Interviewer: What is the target?

Designer: A four-helix bundle protein from a Planctomycetota bacterium, possibly one domain of it.

Interviewer: And the site?

Designer: A helical surface and the neighbouring N-terminal loop, mixing charged and hydrophobic side chains. All structures and binding outcomes here come from prediction, not measurement.

Interviewer: The target sequence is: MPLASFKELIVWQRARVVVVQVYRLASIGRISRDLGFRSQIQRAAVSVMANIAEGAERDNFREFAYLLRVAKASAGELRSHLILAGDLGFCHQEDIERLEDDLVQISSMLTALIKRQVERSAYTRKA

The starting nanobody, numbered sequentially like the target, is: QVQLVESGGGLVQPGGSLRLSCAASRSITSNYLVGWYRQAPGKERESVASHFPYGIIIYADSVKGRFTISRDNAKNTVYLQMNSLKPEDTAVYYCTTGAWNEELISWGQGTQVTVSS

Modelled complex:
């Protein structure tokens, strides 16, 4: 189903919320003082949001699926960074677990969305 | 599928106030995202206010300080308080919700707000 805008995708809206939370987390405590780690988690978070939007702007189901896979990979990267933050005591475990749960759900939604784009690509080839 | 019905729109003078309401057909829990979008003639729809989980509320820059989104989950109702209205606020206003397990946000049919000088 064609999109009018990436803003209509709930997975993009959820990624947007994760980015806000990551920036809040990165602005305080030990993360704010570890500039390399801060940069890594902020970049990974923005990448999730940005790749969903870029994919939705492509007028091609296969390209959309590809960029959704990149977004999903960035969600995995961010999850790995958050686990490390917890292991190093950079953050309260409750904050880490909440973001992890959000990212797991985002990853599941991306998987479902990718599958739909692949299926739509197959229908388009029959035309 | 959640049905959304907006009300409270109308004609108002510049500097005036309106309160928009949006009734939902099903329960809206605190972990739903809710929001208001608007569309002026000849323009794309734009986000006006979004109320996200975890106390995150985002407003368009053009309405900050003038508009307030709120929700009453017990009444399944979302509100937009619009103060200090300007002619450029003239648009159809749409209520939106997003269940976390859905692909797309749900839209109401819209309510017209006209601010005439």
């Amino acid at each position: 189903m064609p999109l009018a805008s990436f803003k209509e995708l709930i997975v993009w809206q959820r990624a947007r919320v994760v980015v806000v939370q990551v920036y809040r987390l990165a602005s305080i405590g030990r993360i704010s003082r570890d500039l390399g780690f801060r940069s890594q988690i902020q970049r990974a978070a923005v990448s999730v949001m940005a790749n969903i939007a870029e994919g939705a702007e492509r007028d091609n189901f296969r390209e959309f699926a590809y960029l959704l896979r990149v977004a999903k990979a960035s969600a995995g990267e961010l999850r790995s960074h958050l686990i490390l933050a917890g292991d190093l005591g950079f953050c309260h475990q409750e904050d880490i677990e909440r973001l992890e749960d959000d990212l797991v759900q985002i990853s599941s939604m991306l998987t479902a969305l990718i599958k739909r784009q692949v299926e739509r690509s197959a229908y388009t080839r029959k035309a | 599928q959640v049905q959304l019905v907006e009300s409270g729109g109308g004609l108002v003078q510049p500097g005036g106030s309106l309160r928009l309401s949006c009734a939902a057909s099903r329960s809206i829990t605190s972990n739903y995202l809710v929001g208001w979008y608007r569309q002026a003639p000849g323009k794309e729809r734009e986000s006006v206010a979004s109320h996200f989980p975890y106390g995150i509320i985002i407003y368009a820059d053009s309405v900050k300080g003038r508009f307030t989104i709120s929700r009453d989950n017990a009444k399944n109702t979302v509100y937009l308080q619009m103060n200090s209205l300007k002619p450029e606020d003239t648009a159809v206003y749409y209520c939106t919700t997003g269940a976390w397990n859905e692909e797309l946000i749900s839209w109401g049919q819209g309510t017209q707000v006209t601010v005439s000088s």

Each mutant is compared with the parent, the best design so far. Do F52D, Y54F and L104F together reduce predicted affinity?

Designer: In the binder's CDR2, Phe52 lies against target Gln13 and Val17, and Tyr54 against Arg98; in CDR3, Leu104 meets Glu8 and Leu9. Yes, predicted affinity falls sharply, and no reliable pose emerges. Burying aspartate beside a valine may be costly, though any of the three could be responsible.

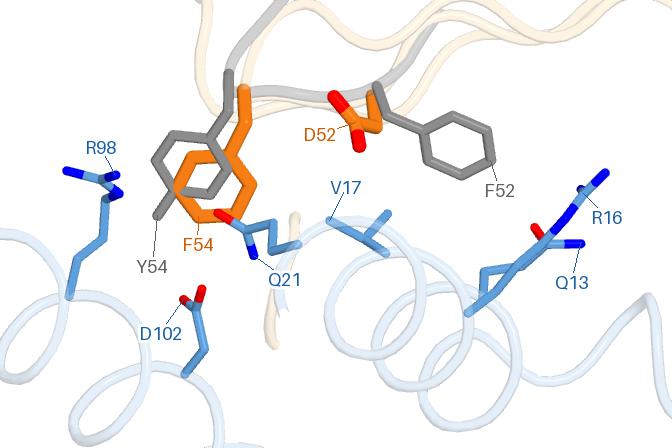
Y54F and F52D near target Gln13, Val17 and Arg98, with old side chains gray, new ones orange and target residues blue. Each close-up shows one of several predicted models, with close polar atoms joined by dashes; some don't hold up in repeat predictions, and the text doesn't count them.

Interviewer: How would a mutant with I56W and E102F fare?

Designer: Ile56 in CDR2 grazes target Val17, Gln21 and Arg24, while Glu102 in CDR3 brushes Ile10 and Met109. Likely far worse than the parent, with no dependable placement. Light contact need not mean room for large rings.

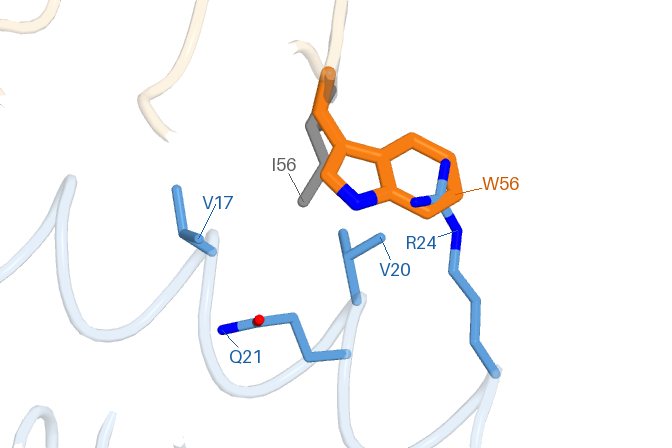
I56W near target Val17, Val20, Gln21 and Arg24.

Interviewer: With F52R, I56V and W100Y, is predicted binding tightened or loosened?

Designer: Besides the two CDR2 positions, this changes CDR3's Trp100, which rests on target Arg14 and hydrogen-bonds to it through the backbone. Greatly loosened, by the look of the prediction, and the pose is uncertain. Arginine may be unwelcome near target Arg14 and Arg16.

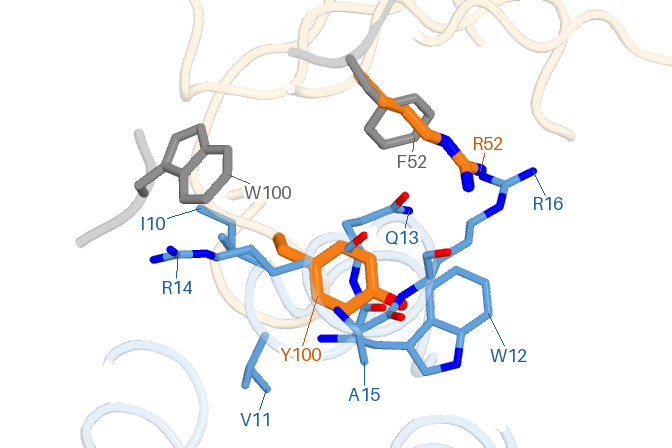
W100Y and F52R near target Gln13, Arg14 and Arg16.

Interviewer: Rank E103P against the parent.

Designer: Glu103 in CDR3 makes a backbone-to-backbone hydrogen bond with target Ile10, touches Leu113 and forms a salt bridge with Arg116. The parent is predicted to bind far more strongly; the mutant finds no convincing pose. Proline lacks an amide hydrogen and restricts the backbone, which probably disrupts the pairing with Ile10.

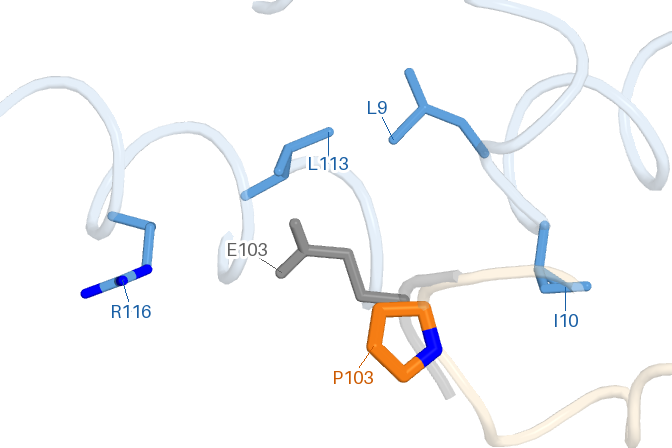
E103P beside target Ile10, Leu113 and Arg116.

Interviewer: True or false: G98S would outperform the parent.

Designer: The binder's Gly98, in CDR3, only skims target Ile10. False: it is expected to underperform badly, without a settled pose. So faint a contact explains little; perhaps the loop needs glycine's small size or backbone freedom.

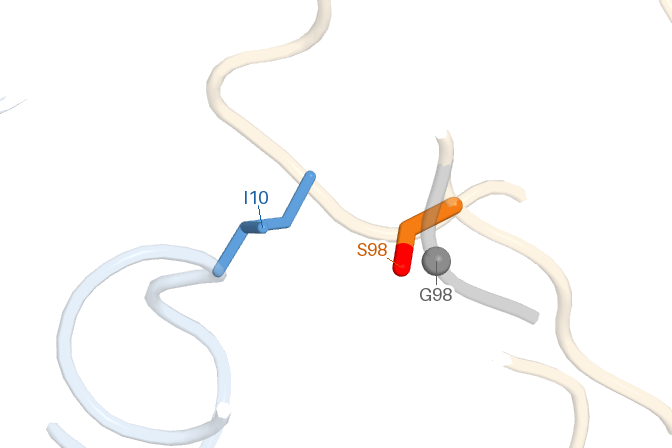
G98S beside target Ile10.

Interviewer: Do Y54P, I58T and E102V reduce computed affinity?

Designer: Tyr54 meets target Arg98, Ile58 in CDR2 leans on Arg16, and Glu102 is peripheral. Yes, the modelled drop is large, and the pose is unreliable. Proline could distort CDR2, and threonine offers less hydrophobic surface, but the effects are inseparable.

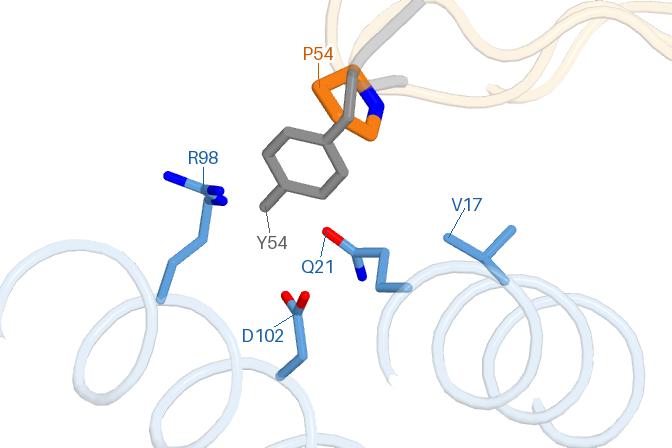
Y54P near target Val17, Gln21, Arg98 and Asp102.

Interviewer: How would Y54L alone fare?

Designer: Tyr54's main partner is still target Arg98. Likely on par with the parent, which stays. Leucine keeps that contact, suggesting that an aliphatic side chain can serve as well as a ring in this pose.

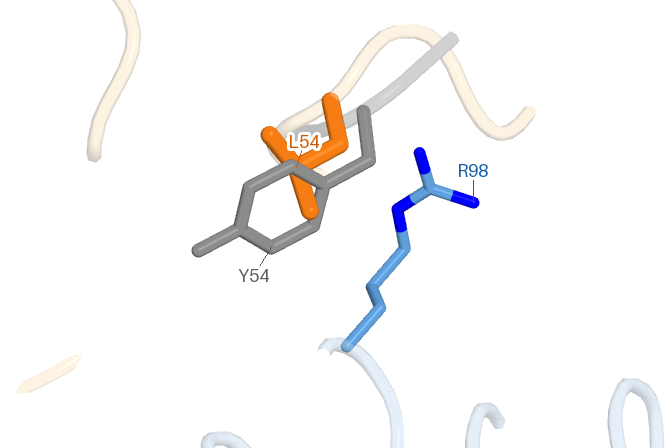
Y54L beside target Arg98.

Interviewer: Does I58F tighten or loosen modelled binding?

Designer: Ile58 sits against target Arg16. Binding is predicted to tighten greatly, making this the new parent. Phe58 keeps Arg16 and reaches Val20, while binder Ile56 settles against Arg24. The broad ring probably covers both the arginine's hydrocarbon stem and the valine.

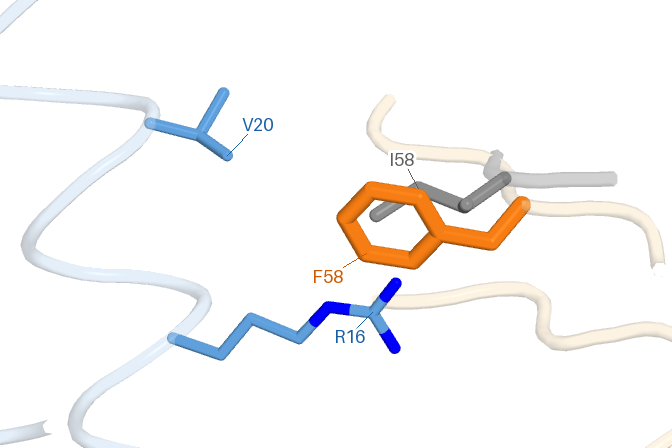
I58F beside target Arg16 and Val20.

Interviewer: Which is predicted to bind more strongly, that parent or a mutant with Y54V, W100H and L104H?

Designer: Tyr54 now contacts target Val17, Gln21, Arg98 and Asp102, hydrogen-bonding to Asp102 and, through backbone, to Arg24. Trp100 covers Arg14, Asp102 and Gln105; Leu104 touches Leu9. The parent appears far stronger in the prediction. Val54 retains only Arg98 and His100 hardly reaches the target, although His104 adds Leu3. Shrinking both large aromatics probably sacrifices too much contact.

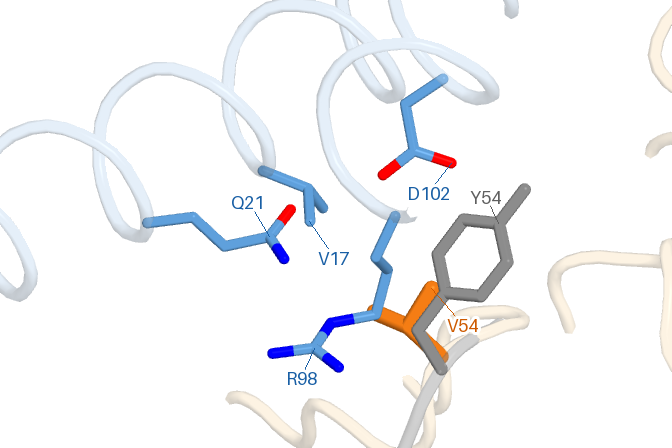
Y54V near target Val17, Gln21, Arg98 and Asp102.

Interviewer: True or false: F52H with Y54T would beat the parent.

Designer: Phe52 covers target Gln13 and Val17, beside Tyr54's network. False, it is predicted to bind more weakly. His52 keeps both partners, but Thr54 holds only Val17. Losing tyrosine's reach and hydrogen bonds is the likelier cause, despite binder Trp100 gaining Gln13 and Val17.

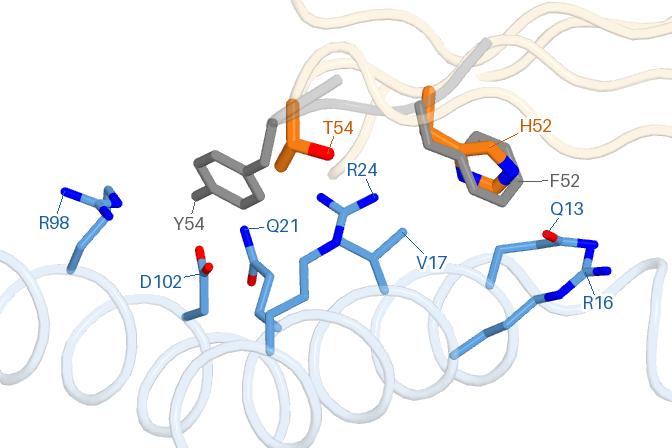
Y54T and F52H near target Gln13, Val17, Arg24 and Asp102.

Interviewer: Are W100A and I105H expected to reduce affinity?

Designer: Trp100 spans target Arg14, Asp102 and Gln105; Ile105 in CDR3 rests on Glu8 and pairs with its backbone. Yes, computed affinity drops steeply, leaving no trustworthy pose. Alanine presumably cannot fill the indole's space, though histidine may contribute.

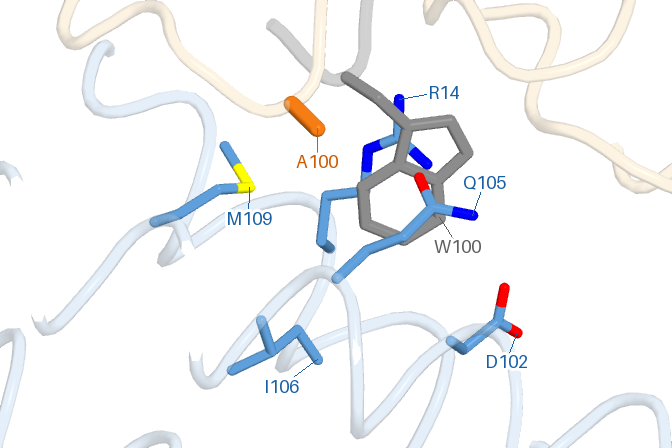
W100A near target Arg14, Asp102, Gln105 and Met109.

Interviewer: How would F52M, Y54M and I105Y fare?

Designer: Those binder positions hold target Gln13 and Val17, the network around Asp102, and Glu8, respectively. Likely far worse than the parent, with the placement unresolved. Methionine cannot replace tyrosine's hydroxyl, and a ring at 105 may crowd the target's loop.

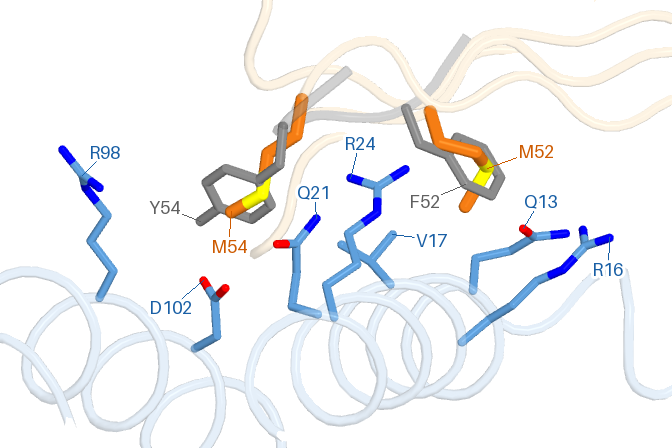
Y54M and F52M near target Gln13, Val17, Arg98 and Asp102.

Interviewer: With V34A and I105P, is computed binding tightened or loosened?

Designer: Val34 in CDR1 has no lasting target contact; Ile105 pairs with target Glu8. Loosened, according to the model. Pro105 touches Ile10 but loses the Glu8 hydrogen bond, and binder Ile56 leaves Arg24. Those losses may matter, or alanine may weaken the nanobody's own core.

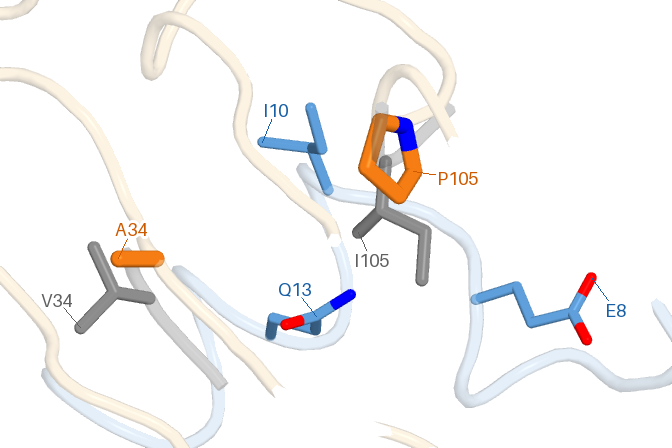
I105P and V34A with target Glu8, Ile10 and Gln13.

Interviewer: Rank A99S, E103I and I105P together against the parent.

Designer: Ala99 in CDR3 grazes target Ile10 and Arg14. Glu103 holds Ile10, Leu113 and Arg116, and Ile105 holds Glu8. The mutant is predicted to be stronger and becomes the parent. Ser99 still touches lightly. Ile103 loses the salt bridge but keeps the Ile10 backbone bond and Leu113, while Pro105 nestles against Glu8 and Ile10. Binder Leu33 gains Ile10, and Tyr37 gains Glu8. Better hydrophobic fit may outweigh the lost polar bonds, but no substitution earns sole credit.

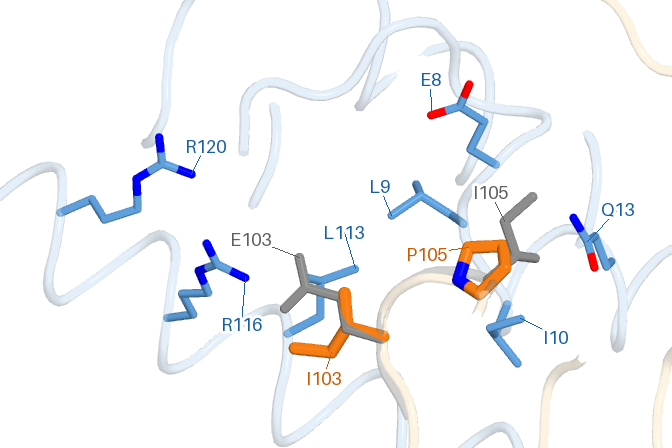
E103I and I105P near target Glu8, Ile10, Leu113 and Arg116.

Interviewer: True or false: Y32K, I103G and L104A would outperform this parent.

Designer: Tyr32 in CDR1 brushes target Arg14, Ile103 engages Ile10 and Leu113, and Leu104 lies on Glu8 and Leu9. False, the prediction is far worse, with no clear pose. Trimming both CDR3 side chains probably strips hydrophobic support, and lysine may repel Arg14.

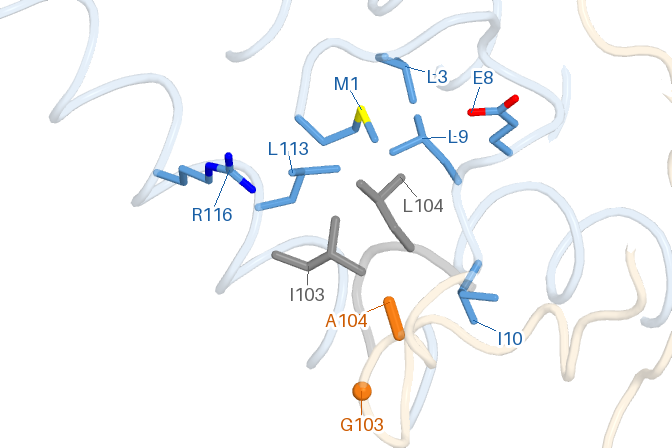
L104A and I103G near target Glu8, Leu9, Ile10 and Leu113.

Interviewer: Do F52T and I57L reduce modelled affinity?

Designer: Phe52 covers target Gln13 and Val17; Ile57 in CDR2 makes no steady contact. No, they raise predicted affinity, and both carry forward. Thr52 keeps only Val17, Leu57 stays off the target, and binder Ile56 trades Val17 for Arg24. A smaller residue at 52 may let CDR2 settle, but the contacts don't clearly explain the gain.

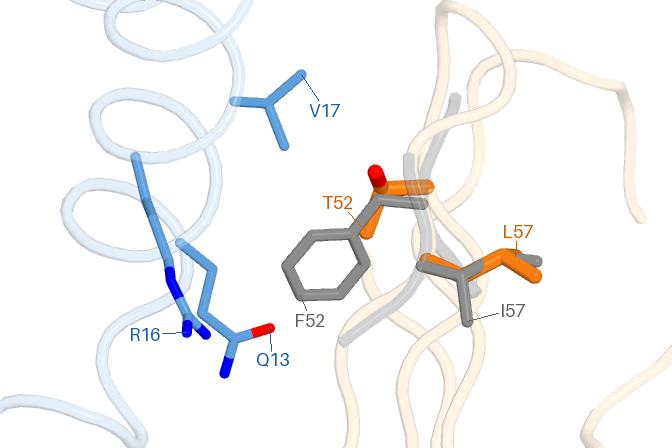
F52T and I57L with target Gln13, Arg16 and Val17.

Interviewer: How would P53V, Y54L and F58Q fare?

Designer: Pro53 in CDR2 skims target Arg14, Val17 and Arg98, Tyr54 bonds to Arg24 and Asp102, and Phe58 covers Arg16 and Val20. Likely far worse than the parent, with no credible pose. Leucine was tolerated before Tyr54 had this network; now it may cost more, alongside losing the phenyl ring and proline's rigidity.

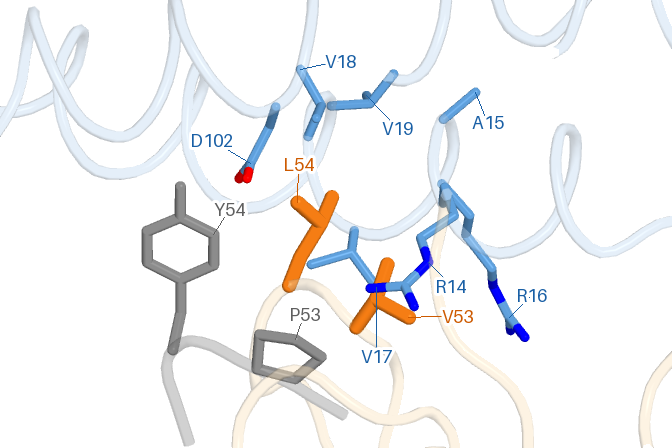
Y54L and P53V near target Arg14, Val17 and Asp102.

Interviewer: Are S99A and P105I predicted to tighten or loosen binding?

Designer: Both restore starting residues. Ser99 lightly touches target Ile10, Arg14 and Met109; Pro105 sits against Glu8 and Ile10. Modelled binding loosens greatly. Ile105 regains the Glu8 backbone bond, yet binder Tyr54 and Gly98 lose their backbone bonds to Arg24 and Arg14, and Ile56 leaves Arg24. Serine, proline or both may shape CDR3 so that the whole binder seats better.

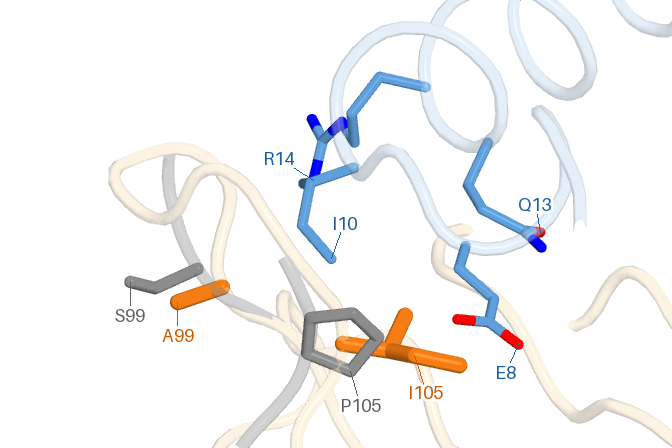
P105I and S99A near target Glu8, Ile10 and Arg14.

Interviewer: Which design is best overall?

Designer: The one carrying F52T, I57L, I58F, A99S, E103I and I105P, predicted to bind far better than the start, with a confident interface.

Its sequence is: QVQLVESGGGLVQPGGSLRLSCAASRSITSNYLVGWYRQAPGKERESVASHTPYGILFYADSVKGRFTISRDNAKNTVYLQMNSLKPEDTAVYYCTTGSWNEILPSWGQGTQVTVSS

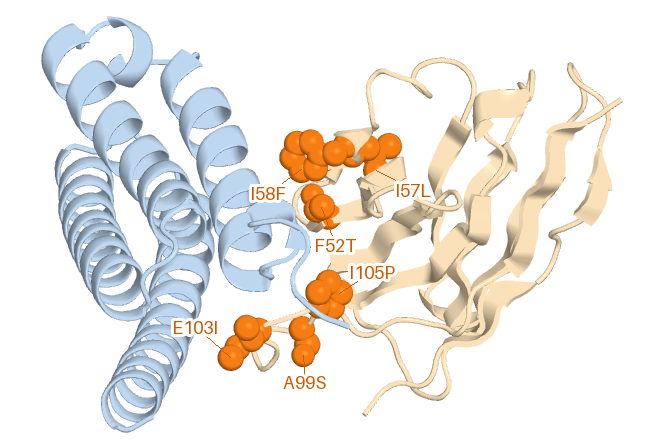
The final complex, with the target pale blue, the binder pale orange and side chains differing from the start as orange spheres.

Interviewer: What does this target want from a binder?

Designer: In CDR2, the predictions favor an aromatic at 58 over target Arg16 and Val20, the clearest single gain. They also favor Tyr54 reaching Asp102, Ile56 against Val20 and Arg24, and compact Thr52, tested with Leu57, beside Val17.

In CDR3, they favor Gly98, bulky Trp100 spanning target Arg14 to Met109, and hydrophobic Leu104 by Leu9. Position 103 should preserve backbone pairing with Ile10, while its salt bridge looks dispensable. Ser99, Ile103 and Pro105 are best kept together. Binder Leu33, Tyr37 and Arg45 add support around target Ile10, Gln13 and Glu8.

They argue against proline at 103 and serine at 98. Less certainly, since these come in combinations, avoid charge at 52, large rings at 56, 102 or 105, and shrinking Trp100 or Phe58.